# Fitting a minibinder to a bacterial carrier domain

The surface we are looking at is mostly helical, a patch of leucine, isoleucine and methionine side chains with polar and charged residues among them. It belongs to our target, a bacterial carrier domain-containing protein, and it is covered by a minibinder of 73 residues.

Here is the target: MERKILLAELNSIFSDVFDNENLKISETTTSADVEGWDSLAHITLIAEIEEAFKMKFMMKDVIGMKNVGEMLDIIERETA

And here is the starting binder: SYPMMLMAFLRSLRDPVQRQIARGAPPQGLTRKLLSHVEAFIDALEKGEADKAATTRHMSKIIDVNRELAAAN

Modelled complex:
């Protein structure tokens, strides 16, 4: 899947999780940039992404990802 | 370090779950189940009993219960 299409699908998941249809994410977006992105919201995102992309995150990636760009890198690796 | 980062993450997750329980917000059963899995994972890490396979199982339980919670709302 092309990275820009993956980012668009990920943005849809973020919009749903954060209940914000105007939310726009980029590769540099961090948890500090998104209101409500705490640890509980983080595991909600992980669950939705695992379901949407039929993949599993390794635990070290769950706690160590720093931004959406790293999230995209992990999804691409785990779905290749 | 990975174990320190994982422990910090689990403790930060425990706080909002405990607040939901204290607030009396439904569904209390699933929320208490989520807290139980978070605390079991913390306990296993503190005792040095969480190898890679156990870590995966603990986190899967947390993710699965949280998915049930989201569906119940």
């Amino acid at each position: 899947m092309e990275r820009k299409i993956l980012l668009a699908e990920l943005n849809s998941i973020f919009s749903d999780v954060f209940d914000n249809e105007n939310l726009k994410i980029s590769e540099t977006t961090t948890s500090a940039d998104v209101e409500g992105w705490d640890s509980l919201a983080h595991i909600t995102l992980i669950a939705e992404i695992e379901e949407a992309f039929k993949m599993k995150f390794m635990m070290k990636d769950v706690i160590g990802m720093k931004n959406v760009g790293e999230m995209l890198d992990i999804i691409e690796r785990e779905t290749a | 370090s990975y174990p320190m980062m994982l422990m910090a993450f689990l403790r930060s997750l425990r706080d909002p779950v405990q607040r939901q329980i204290a607030r009396g917000a439904p569904p209390q059963g699933l929320t208490r189940k989520l807290l139980s899995h978070v605390e079991a994972f913390i306990d296993a890490l503190e005792k040095g009993e969480a190898d890679k396979a156990a870590t995966t199982r603990h986190m899967s339980k947390i993710i699965d219960v949280n998915r049930e919670l989201a569906a119940a709302n």

All the structures and binding effects that follow are computed, and only experiments could confirm them. Each round makes one edit to the current lead, the best binder so far.

## 1. Lysine in place of Phe9

We begin in the binder's first helix, where Phe9 rests against the target's Ser39, His42, Ile43 and Ile63. Lysine here yields a looser predicted binder. No reliable bound structure emerges, but a charged chain is probably a poor substitute for a ring between two isoleucines.

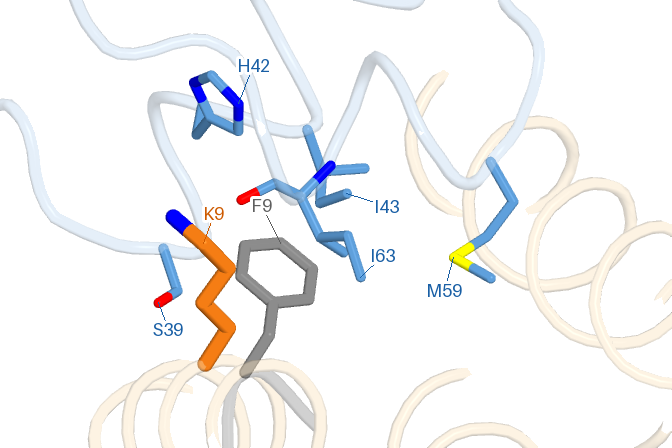
Lysine (orange) in place of Phe9 (gray), with target Ser39, His42, Ile43, Met59 and Ile63 (blue). Each close-up shows one of several predicted models, with close polar atoms joined by dashes; the discussion ignores those that don't recur across predictions.

## 2. Glutamate in place of Arg67

Over in the third helix, Arg67 only grazes the target's Ala47 and Glu50. The glutamate variant's predicted affinity decreases. Its placement is uncertain, though repulsion from the target's nearby glutamates is a reasonable guess.

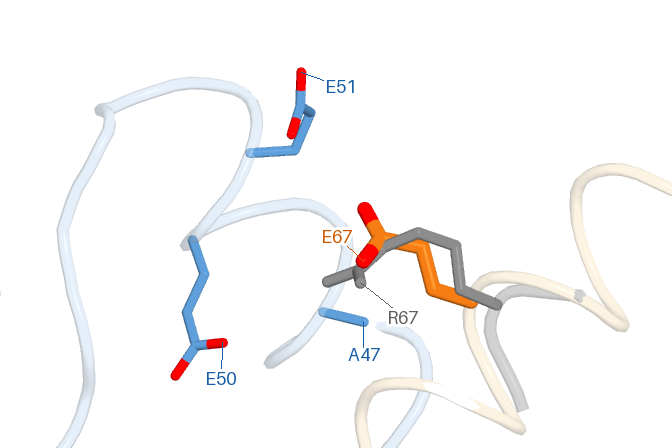
Glutamate in place of Arg67, with target Ala47, Glu50 and Glu51.

## 3. Phenylalanine in place of Leu13

Leu13, a turn along from Phe9, nestles against the target's Ser39, Leu40 and Ile43. For the phenylalanine variant, the computed strength of binding shrinks. We have no trustworthy contacts to inspect, but the side chain is still hydrophobic, which points to size or shape.

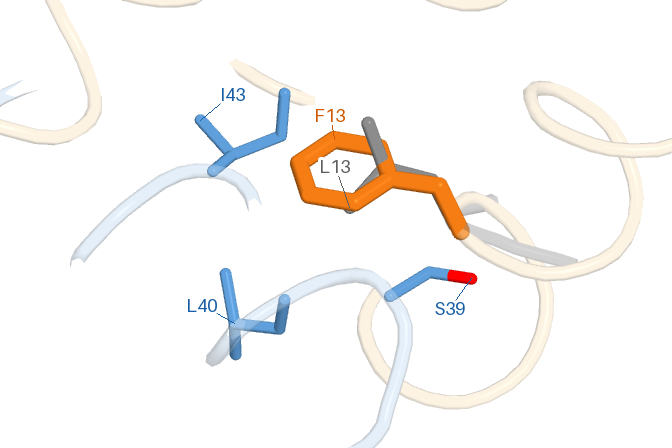
Phenylalanine in place of Leu13, with target Ser39, Leu40 and Ile43.

## 4. Phenylalanine in place of Asn66

Asn66, in the third helix, leans on the target's Ile43 and hydrogen bonds to its Thr44. Introduced here, phenylalanine impairs predicted binding. The complex is left poorly defined, perhaps because the ring needs more room than this spot offers.

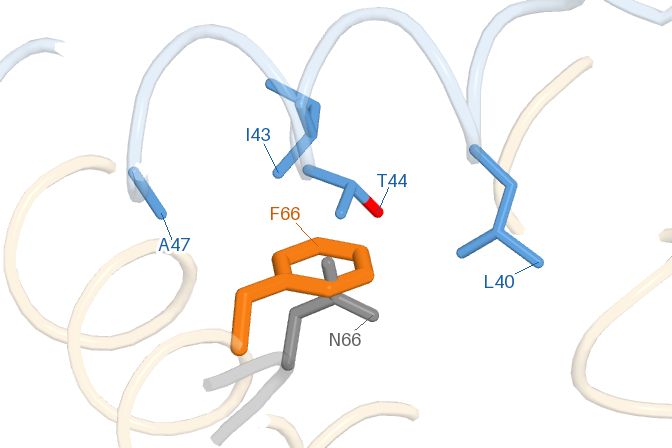
Phenylalanine in place of Asn66, with target Leu40, Ile43, Thr44 and Ala47.

## 5. Arginine in place of Ile63

The binder's Ile63, on the same helix, sits against the target's Ala47. Relative to the current lead, arginine seems to disfavor complex formation in the prediction. We cannot say where it settles, but a long, charged side chain presumably suits this nonpolar contact badly.

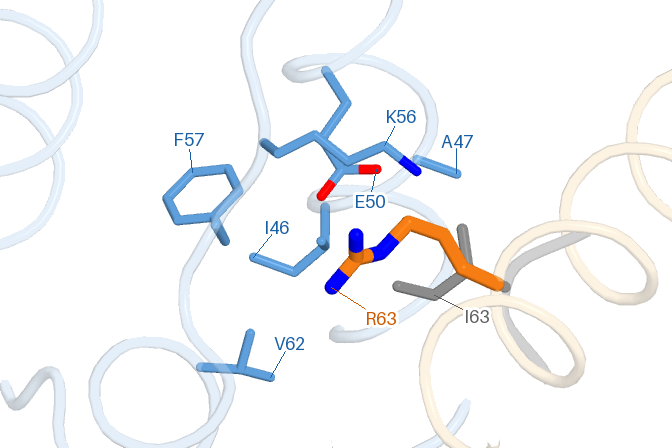
Arginine in place of binder Ile63, overlaid on the earlier design's pose, with target residues including Ile46, Ala47 and Glu50.

## 6. Tyrosine in place of Leu13

We return to Leu13 and its target neighbors Ser39, Leu40 and Ile43. Tyrosine yields a binder expected to hold more loosely, with no dependable bound arrangement. Two aromatic rings have now fallen short here, suggesting a space better fitted to leucine.

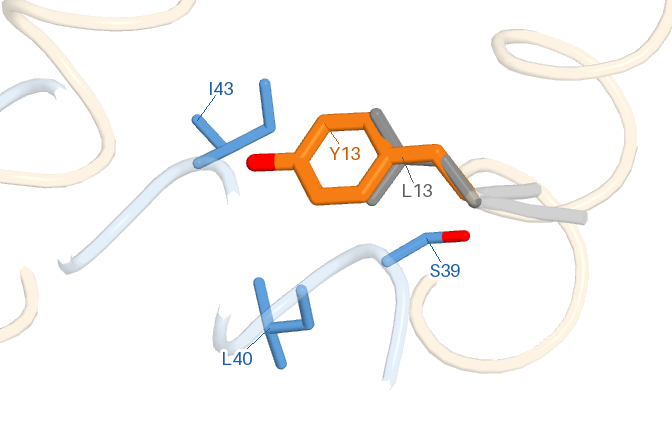
Tyrosine in place of Leu13, with target Ser39, Leu40 and Ile43.

## 7. Arginine in place of Ser60

Ser60, in the third helix, makes no lasting contact with the target. The arginine variant's predicted affinity increases greatly, and it becomes the current lead.

Arg60 forms a salt bridge with the target's Glu50, lies against its Lys56 and hydrogen bonds to the backbone of its Phe57. Meanwhile, the target's Met59 trades the binder's Tyr2 for Phe41, in the second helix. The likely lesson is reach: a longer polar side chain finds partners that serine cannot.

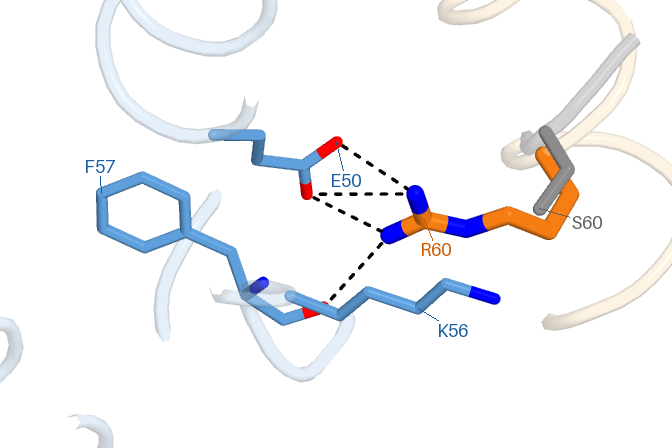
Arginine in place of Ser60, with target Glu50, Lys56 and Phe57.

## 8. Lysine in place of Arg67

In the current lead, Arg67 brushes the target's Ala47 and Glu51. For the lysine variant, the modelled strength of binding persists, so arginine stays. Lysine makes a salt bridge with that Glu51, and some packing shifts elsewhere. Perhaps the bridge is too exposed to water to add much.

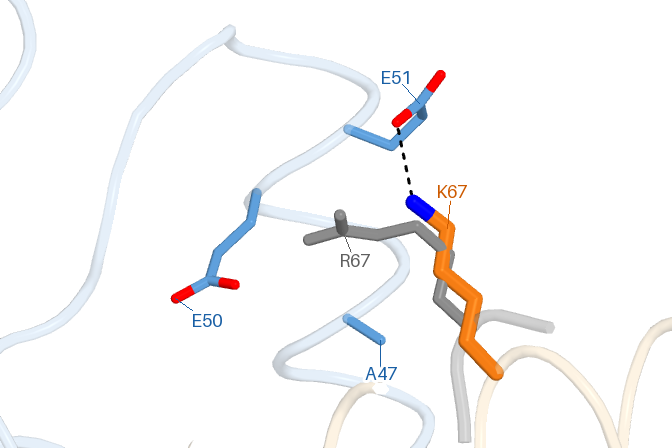
Lysine in place of Arg67, with target Ala47, Glu50 and Glu51.

## 9. Serine in place of Phe9

Phe9 still spans the target's Ser39, His42, Ile43 and Ile63. Serine severely impairs predicted binding, leaving no convincing complex. Since both a charged and a small neutral replacement lose ground, the ring's broad hydrophobic surface is probably what matters.

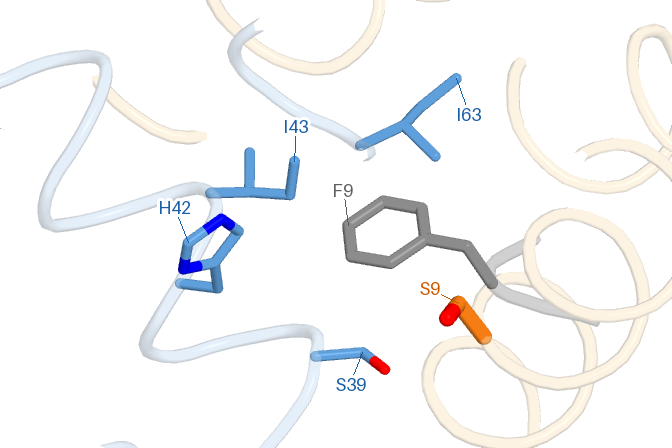
Serine in place of Phe9, with target Ser39, His42, Ile43 and Ile63.

## 10. Glutamine in place of Val17

Val17, in the first helix, hardly reaches the target's Leu40. Relative to the current lead, glutamine is predicted to strongly disfavor complex formation. The variant cannot be placed reliably, and valine's faint contact does not explain so large a loss.

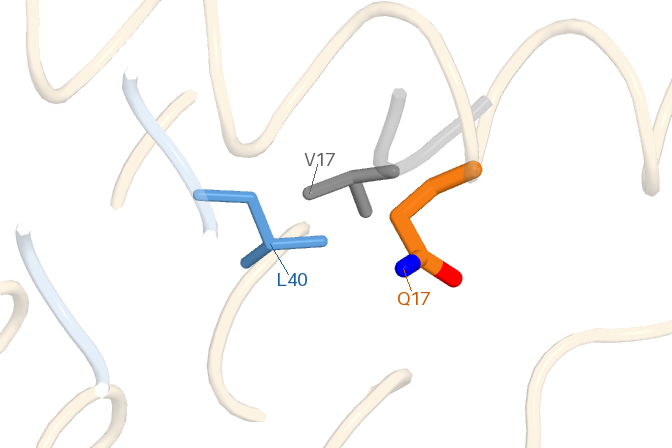
Glutamine in place of Val17, overlaid on the earlier design's pose, with target Leu40.

## 11. Histidine in place of Arg60

Recall that Arg60 engages the target's Glu50, Lys56 and Phe57 backbone. Histidine yields a binder predicted to be about equivalent, and we keep arginine.

His60 hydrogen bonds to Glu50 and still touches Lys56, while the binder's Phe9 and Met59 pick up extra packing. A salt bridge therefore seems optional if the side chain still reaches Glu50, although the added packing may be compensating.

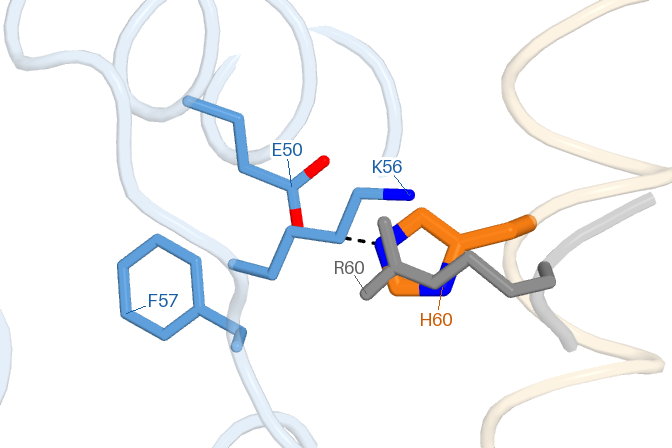
Histidine in place of Arg60, with target Glu50, Lys56 and Phe57.

## 12. Asparagine in place of Pro16

Pro16, in the first helix, rests on the target's Leu40. The asparagine variant's computed affinity increases sharply, making it the current lead.

Asn16 keeps that contact, adds the target's Asp38 and hydrogen bonds to its Ser39. The binder's Ser12 and Leu13 also gain backbone hydrogen bonds to Ser39, and Leu13 meets the target's Ile43. Proline constrains a backbone and lacks an amide hydrogen, so removing it plausibly lets this stretch settle against the target.

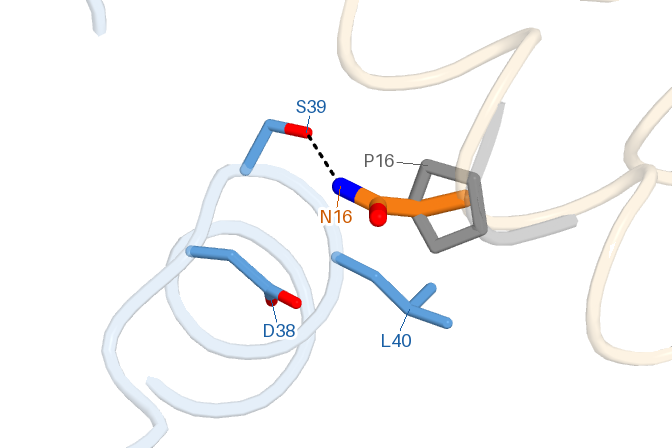
Asparagine in place of Pro16, with target Asp38, Ser39 and Leu40.

## 13. Arginine in place of Asn16

We stay with Asn16, beside the target's Asp38, Ser39 and Leu40. For the arginine variant, predicted binding strength holds roughly steady, and asparagine remains.

Arg16 exchanges the Ser39 hydrogen bond for a salt bridge with Asp38, and the binder's Leu13 loses the target's Ile43. What the two side chains share may count most: both are polar, both touch Asp38 and Leu40, and neither is proline.

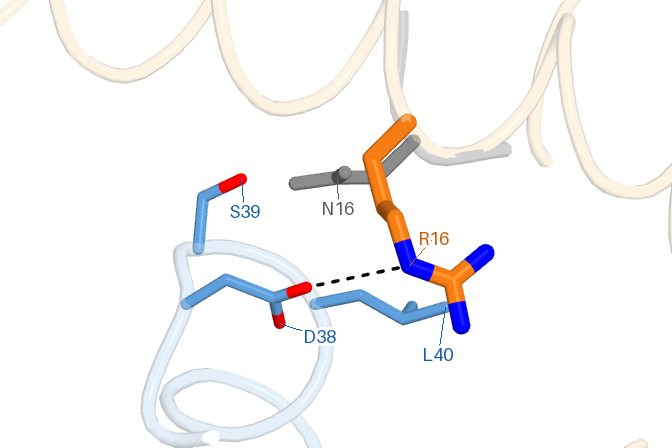
Arginine in place of Asn16, with target Asp38, Ser39 and Leu40.

## 14. Arginine in place of Met59

The binder's Met59, in the third helix, lies against its namesake, the target's Met59. Introduced here, arginine impairs modelled binding.

Yet it keeps that contact, forms a salt bridge with the target's Glu50 and hydrogen bonds to its Phe57 backbone. Elsewhere, binder Phe41 comes away from target Met59, and binder Asn66 loses its packing against target Thr44. Those losses, and the cost of putting a charge in nonpolar surroundings, may outweigh the new bonds.

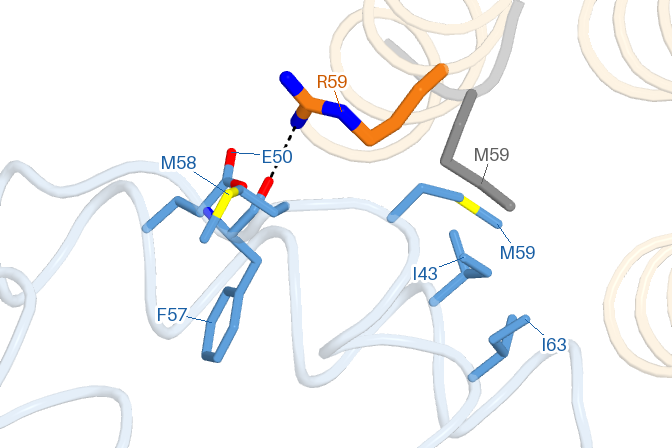
Arginine in place of binder Met59, with target residues including Glu50, Phe57 and Met59.

## 15. Alanine in place of Asn66

Asn66 now touches the target's Ile43 and Thr44, hydrogen bonding to the latter. Alanine is predicted to favor complex formation, and this variant takes over as the current lead.

Ala66 retains only Ile43. The binder's Ile63 also reaches that residue as Leu13 lets go, and its Ala70 meets the target's Glu48. With phenylalanine worse and alanine better, we can infer that a small, helix-friendly residue allows a fit worth more than the hydrogen bond.

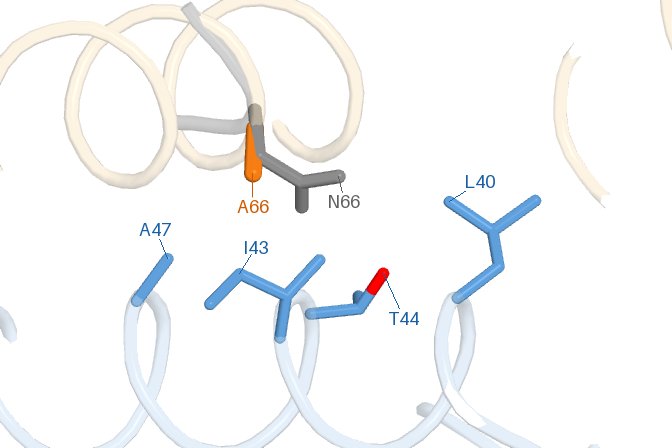
Alanine in place of Asn66, with target Leu40, Ile43, Thr44 and Ala47.

## 16. Aspartate in place of Thr56

Thr56, in the third helix, just skims the target's Met59. Aspartate yields a binder with much the same expected affinity, so threonine stays. The contact remains marginal, which probably explains the indifference.

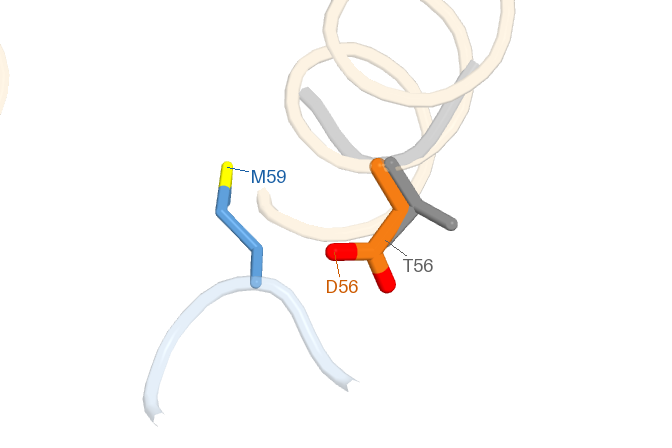
Aspartate in place of Thr56, with target Met59.

## What this target wants

The best design overall comes from round 15. It carries Asn16, Arg60 and Ala66, and is predicted to bind far better than the start, in a confidently modelled complex.

Here is its sequence: SYPMMLMAFLRSLRDNVQRQIARGAPPQGLTRKLLSHVEAFIDALEKGEADKAATTRHMRKIIDVARELAAAN

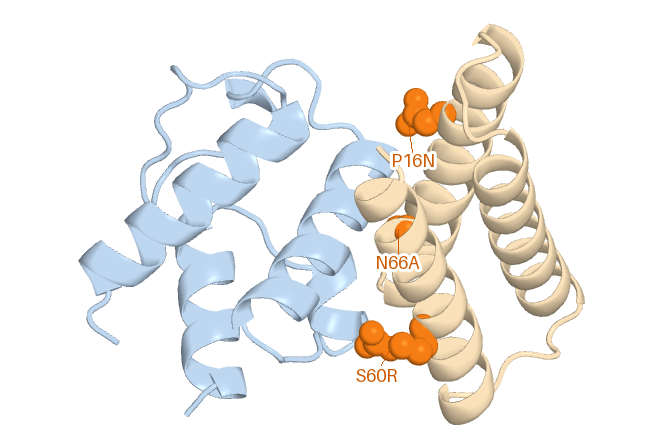
The final complex, with the target pale blue, the binder pale orange and the edited side chains Asn16, Arg60 and Ala66 as orange spheres.

On the binder's first helix, the predictions favor phenylalanine at 9 against the target's Ile43 and Ile63, leucine at 13 against its Leu40, and valine kept at 17. At 16 they favor a polar residue, asparagine or arginine, that reaches the target's Asp38.

On the third helix, they favor hydrophobic side chains at 59 and 63, arginine or histidine at 60 to reach the target's Glu50, a small residue at 66 over its Ile43, and a positive charge at 67 near its glutamates.

They argue against lysine or serine at binder position 9, aromatic rings at 13 or 66, proline at 16, glutamine at 17, arginine at 59 or 63, and glutamate at 67. The modelled target prefers a snug nonpolar center, with polar side chains reaching partners around its edge.